# A minibinder on the surface of superoxide dismutase

The surface of superoxide dismutase covered by this 76-residue minibinder was made of helices and neighbouring loops, and it mixed charged side chains with aromatic rings.

Target sequence: MIKFKSLPYSKNTLQPTITKDTIDFHYDKHHKGYVDKLNKFIEGTPYESLSLEDIIKKSYISKDTKIFNNAAQIWNHDFYWDSIRKKIIIDDLNVNELDKNKQSENLDKDILMQNKSPKENPPPGDLLNKINEDFNSFEEFYKKFVETGVTLFGSGWIWLVQNPNTKKLEIMQTYNADSPMLHNKIAILTIDVWEHAYYIDYKNDRLSYLENVIKFHLNWDFAKNNIKL

Starting binder sequence: SDEELEELLRDPDSDDLEGEEIELSELTPENQAAFQAAVAQRGGEMSPEEQQNYLRTLYVRGIREEAAEELARRRQ

In the starting model, the binder's first helix and the loop after it lay along the target's Asp21, Phe25, Lys29, His30 and Tyr34. Its second helix met the target's Phe153, and its third ran past the target's Gly154 and Ser155 to Glu195 and Tyr199.

All structures here were computer models, and every effect on binding was a prediction from scoring them, not a measurement. Each step made one mutation in the binder and was compared with the parent, the best design up to that point.

## The contacts at the target's Phe153 and Lys29

The first step, Ala38 to Lys in the second helix, left predicted affinity about where it had been. The alanine had rested against the target's Phe153, whereas the lysine only grazed the ring. Small contacts came and went elsewhere with no net benefit, and the mutation was not kept.

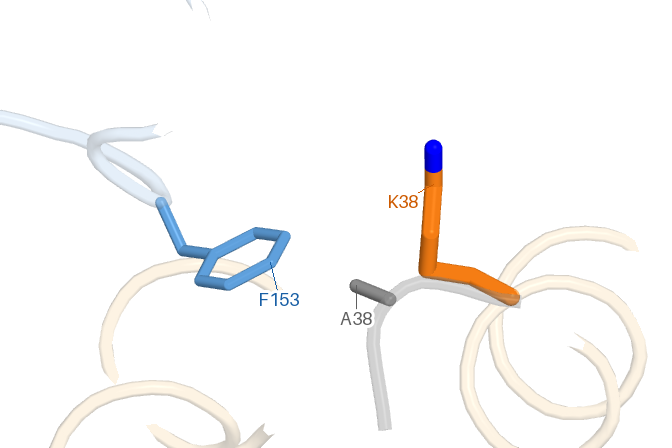
Ala38 to Lys beside the target's Phe153, with the old side chain in gray, the new one in orange and the target in blue. These views use one predicted model apiece and draw its polar contacts as dashes; the description keeps to bonds found in a majority of the models.

Asp11 to Gly, at the end of the first helix, was predicted to be helpful. The aspartate had leaned on the target's Phe25 and Lys29, forming a salt bridge with the lysine and a hydrogen bond to the target's His30. Glycine gave these up for a backbone hydrogen bond to Lys29, while the binder's Arg61 reached the target's Asn204. Exposed salt bridges often earn little, and glycine's flexibility may have let the helix end settle more comfortably. This design became the parent.

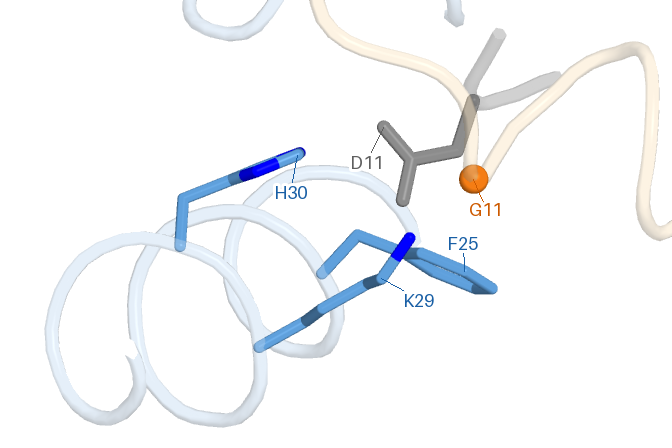
Asp11 to Gly, with the target's Phe25, Lys29 and His30.

## The binder's loops

Ser14 to Pro, in the loop after the first helix, was predicted to be harmless but brought no gain. The serine had only brushed the target's Ser155 and Trp194. Proline sat against the tryptophan, but the binder's Arg61 lost touch with the target's Asn204. The parent stayed as it was.

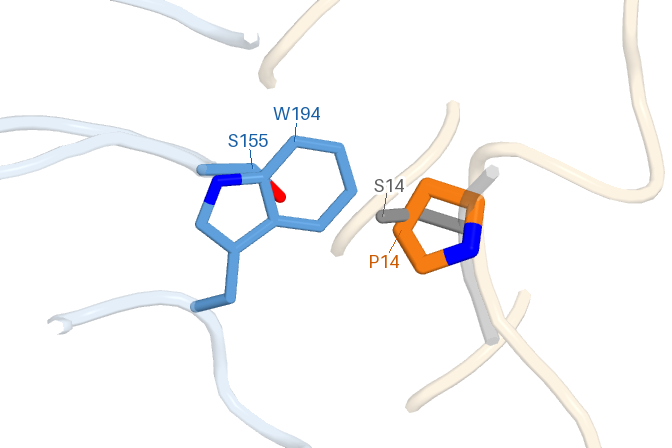
Ser14 to Pro, with the target's Ser155 and Trp194.

Changing Glu45 to Gln, in the loop between the second and third helices, made no real difference to predicted affinity. Neither side chain held a lasting contact with the target, so the charge presumably mattered little. Glutamate was retained.

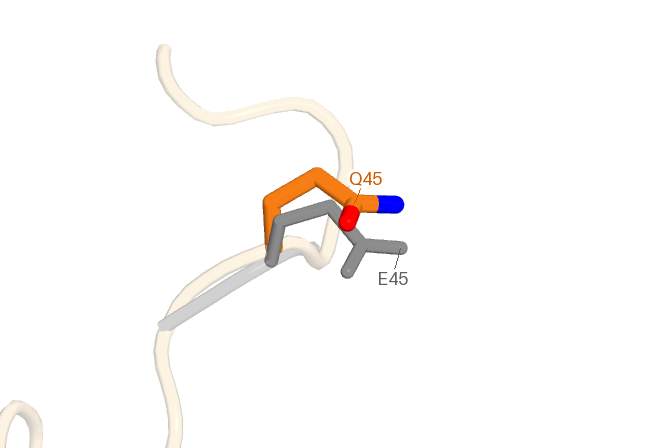
Glu45 to Gln, with no target residue near enough to show.

With Glu20 to Ile, predicted affinity was lower. Neither residue at this loop position engaged the target consistently, so direct contacts did not explain the result. Elsewhere, the binder's Asp13 moved off the target's His30 and toward its Glu195, gaining a backbone hydrogen bond but bringing like charges together. The isoleucine may have disturbed the loop indirectly, and it was dropped.

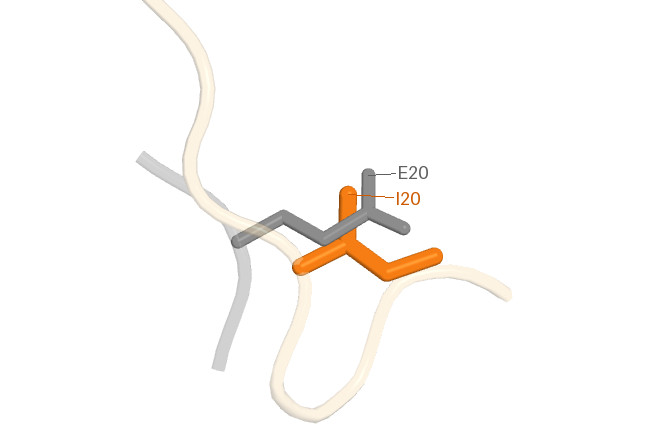
Glu20 to Ile, with no target residue within drawing range.

Asp13 to Ala was predicted to be harmful. The aspartate had nestled against the target's His30 and His196 and hydrogen-bonded to the latter. Alanine, with no polar tip, made no lasting contact, which suggested that the carboxylate helped tie this loop down. The aspartate stayed.

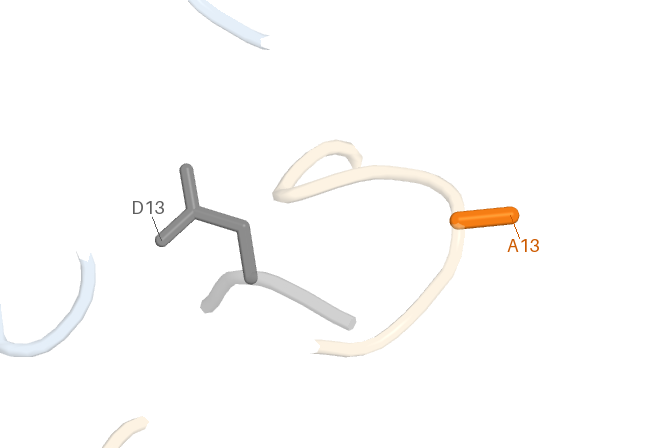
Asp13 to Ala, with the old binder superposed on the new pose and no target residue near enough to show.

## The first and third helices and the loop over the target's histidines

Predicted affinity was much lower after Arg10 to Pro in the first helix. Arginine had lain across the target's Phe25 and Ile200 and formed a salt bridge with its Asp21. Proline kept the hydrophobic contacts but lost the bridge. It also lacks the backbone NH that helices rely on, so distortion of the helix was a plausible cause. The mutation was discarded.

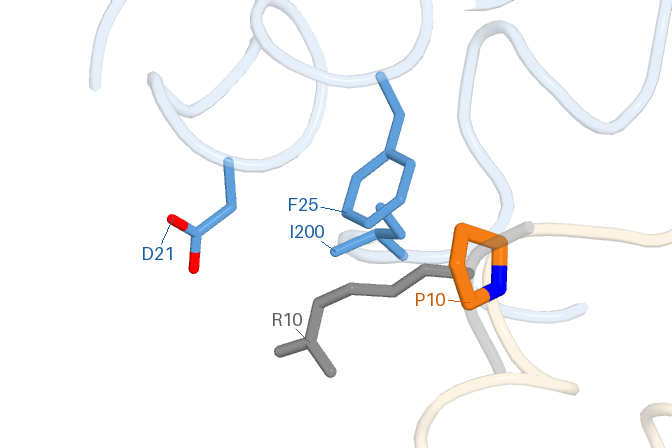
Arg10 to Pro, with the target's Asp21, Phe25 and Ile200.

Asn53 to Val, in the third helix, was predicted to be very harmful. The asparagine had hydrogen-bonded to the backbone of the target's Ser155. Valine cannot make that bond with its side chain, and its branched shape suits helices poorly. Either could have mattered, but the mutant could not be placed reliably on the target, so the cause remained uncertain. It was not carried forward.

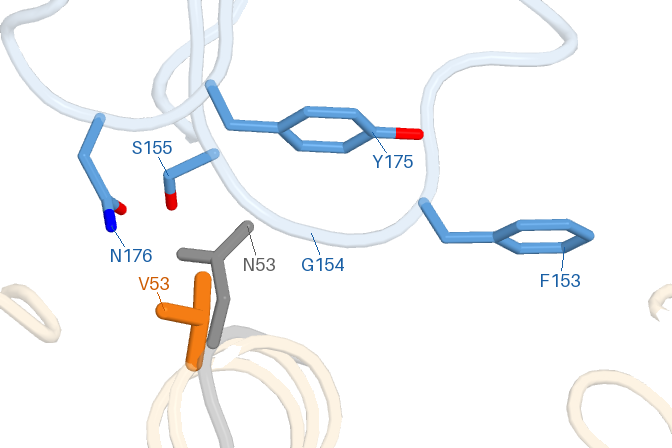
Asn53 to Val, with the target's Phe153, Gly154, Ser155, Tyr175 and Asn176.

The step from Pro12 to Ala gave higher predicted affinity. Proline had skimmed the target's Lys29 and His30, and alanine skimmed only Lys29. Its neighbours changed more: the binder's Gly11 gained a backbone hydrogen bond to the target's His30, and Asp13 left that histidine while gaining hydrogen bonds to the backbone of the target's Glu195 and His196. Removing the rigid ring probably let the loop fit better. This became the parent, carrying Gly11 and Ala12.

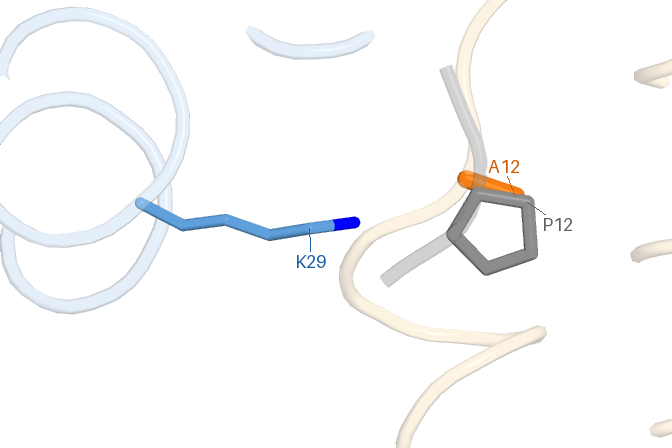
Pro12 to Ala, beside the target's Lys29.

Glu7 to Met, in the first helix, was predicted to be harmless. A salt bridge with the target's Lys29 gave way to a hydrophobic contact with its Phe25, apparently an even trade. With nothing gained, the parent kept its glutamate.

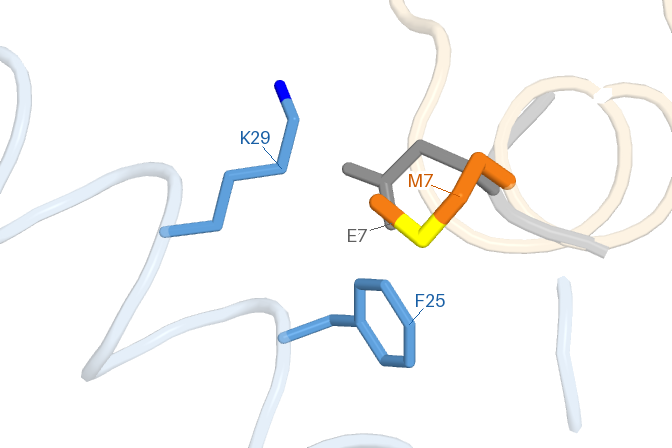
Glu7 to Met, with the target's Phe25 and Lys29.

For Glu18 to Pro, predicted affinity was far lower. The glutamate had touched and hydrogen-bonded to the target's Asn69, while proline found no stable partner. Further back along the loop, the binder's Asp13 lost its bonds to the backbone of the target's Glu195 and His196, so the restricted backbone may have displaced the wider loop. The parent was unchanged.

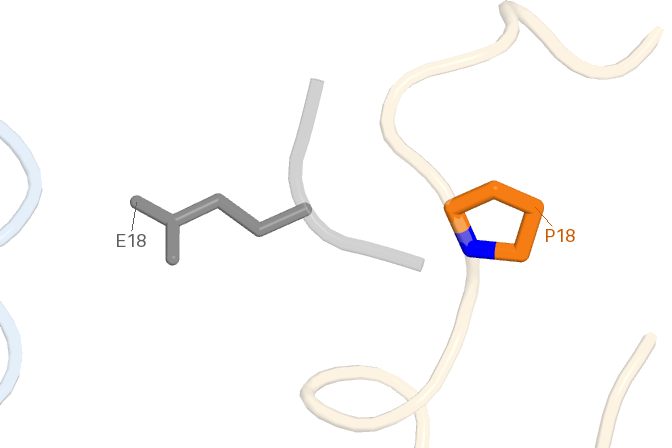
Glu18 to Pro, with the old binder overlaid on the new pose and no target residue close enough to draw.

Asp13 to His was predicted to be strongly harmful. In this parent, the aspartate had fitted against the target's Glu195 and His196, hydrogen-bonding to the backbone of both and to the histidine side chain. The replacement held none of these, and the binder's Gly11 lost its bonds to the target's Lys29 and His30. Polarity alone did not seem sufficient here, and the mutation was set aside.

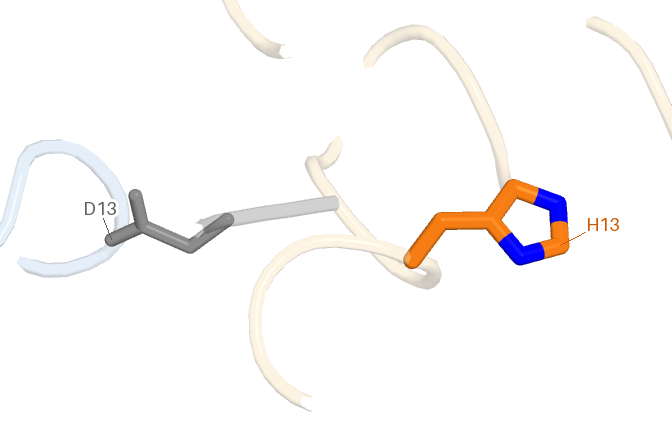
Asp13 to His, with the old binder superposed on the new pose and no target residue in range.

Reversing a charge in the third helix, Arg61 to Glu, gave much lower predicted affinity. Arginine had formed a salt bridge with the target's Glu195, which a glutamate would be expected to repel. That explanation remained an inference, because the model found no dependable placement for the mutant. Arginine was retained.

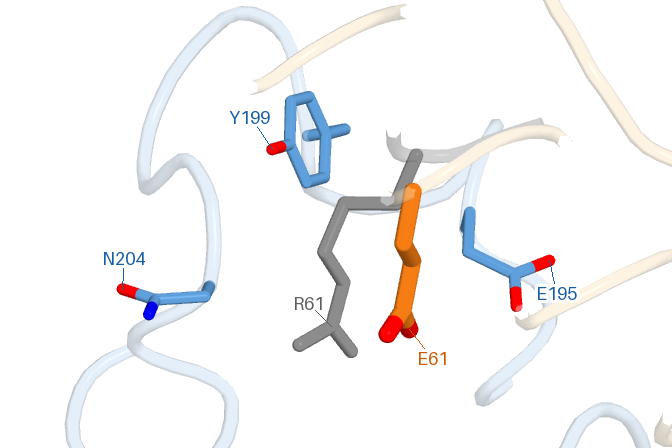
Arg61 to Glu, with the target's Glu195, Tyr199 and Asn204.

Asp13 to Met was also predicted to be very harmful. Methionine kept none of the aspartate's contacts with the target's Glu195 and His196. As with histidine, new contacts appeared elsewhere, including a salt bridge from the binder's Asp16 to the target's Lys37, but did not compensate. With alanine, histidine and methionine all losing hold, the site appeared to need a compact hydrogen-bond acceptor, and aspartate remained.

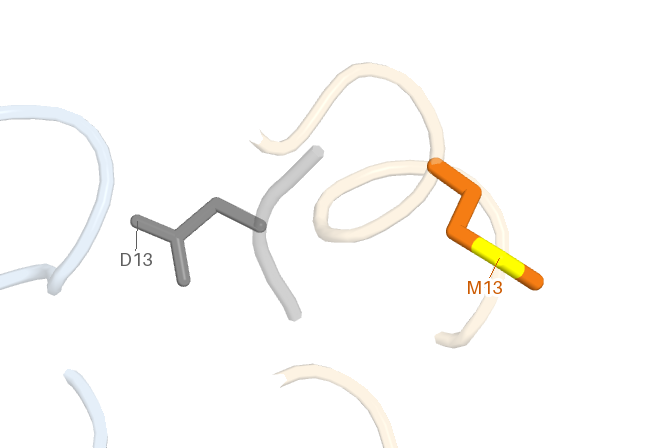
Asp13 to Met, with the old binder overlaid on the new pose and no target residue near enough to show.

## The hydrophobic faces of the target's Phe25, Ile200 and Trp194

Arg10 to Glu lowered predicted affinity. Of the arginine's contacts with the target's Asp21, Phe25 and Ile200, glutamate kept only the phenylalanine. An acid was probably ill suited to a spot between an aspartate and a hydrophobic patch, and it was not adopted.

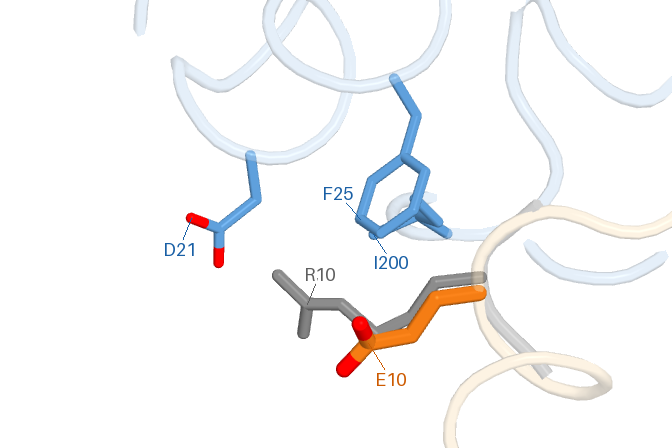
Arg10 to Glu, with the target's Asp21, Phe25 and Ile200.

Arg10 to Leu was predicted to be harmless, with no gain to displace the parent. Leucine covered the target's Phe25 and Ile200 without any salt bridge to its Asp21. The bridge therefore seemed dispensable if the patch was well covered. Since proline had touched the same residues, its large penalty more likely came from its backbone.

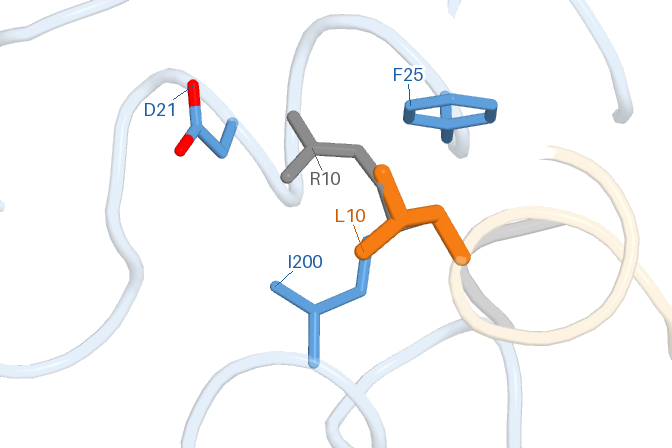
Arg10 to Leu, with the target's Asp21, Phe25 and Ile200.

Ser14 to Pro, now made in the parent containing Ala12, was predicted to be helpful. Again, glancing contacts with the target's Ser155 and Trp194 became a firmer one with the tryptophan ring. The binder's Asn53 gained a hydrogen bond to the target's Asn176, and Asp13 returned to the target's His30, although several backbone hydrogen bonds involving Gly11 and Asp13 were lost. The parent differed from the earlier attempt only at position 12, suggesting that the loop used Pro14 better once Pro12 was gone. The mutation was kept.

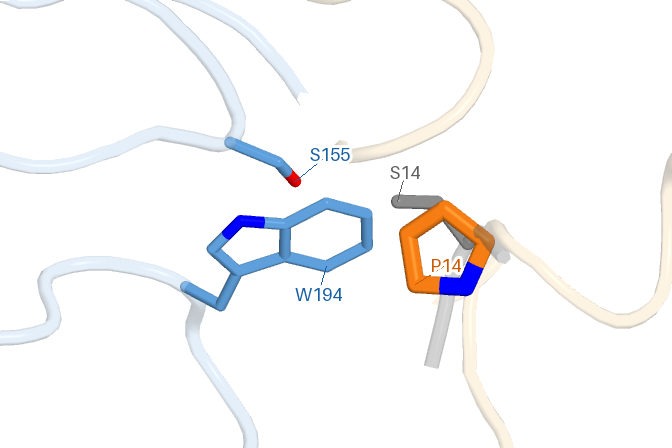
Ser14 to Pro, shown against the target's Ser155 and Trp194.

## The whole interface

The best design combined Asp11 to Gly, Pro12 to Ala and Ser14 to Pro. Its predicted affinity was much higher than that of the starting binder, and its interface was modelled with confidence.

Final binder sequence: SDEELEELLRGADPDDLEGEEIELSELTPENQAAFQAAVAQRGGEMSPEEQQNYLRTLYVRGIREEAAEELARRRQ

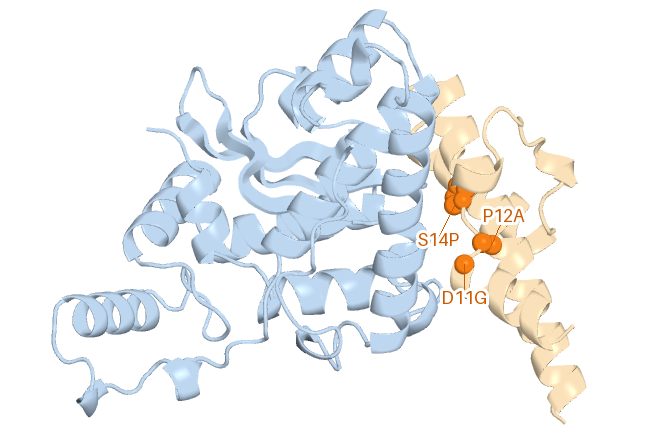
The whole final complex, with the target in pale blue, the binder in pale orange and the side chains that differ from the start as orange spheres.

On this target, the predictions favored a short acid at binder position 13 against the target's His196, an amide at 53 beside the target's Ser155, and arginine at 61 facing the target's Glu195. Position 10 needed a helix-compatible side chain covering the target's Phe25 and Ile200, either arginine or leucine. In the final model, the binder's Ala38, Gln41, Arg42 and Tyr54 also surrounded the target's Phe153.

The predicted gains all came from fitting one short stretch: glycine at 11, alanine at 12 and then proline at 14 against the target's Trp194. Positions 7, 38 and 45 tolerated the substitutions tried. The predictions argued against proline at 10 or 18, an acid at 10 or 61, isoleucine at 20, valine at 53, and every replacement tried for Asp13.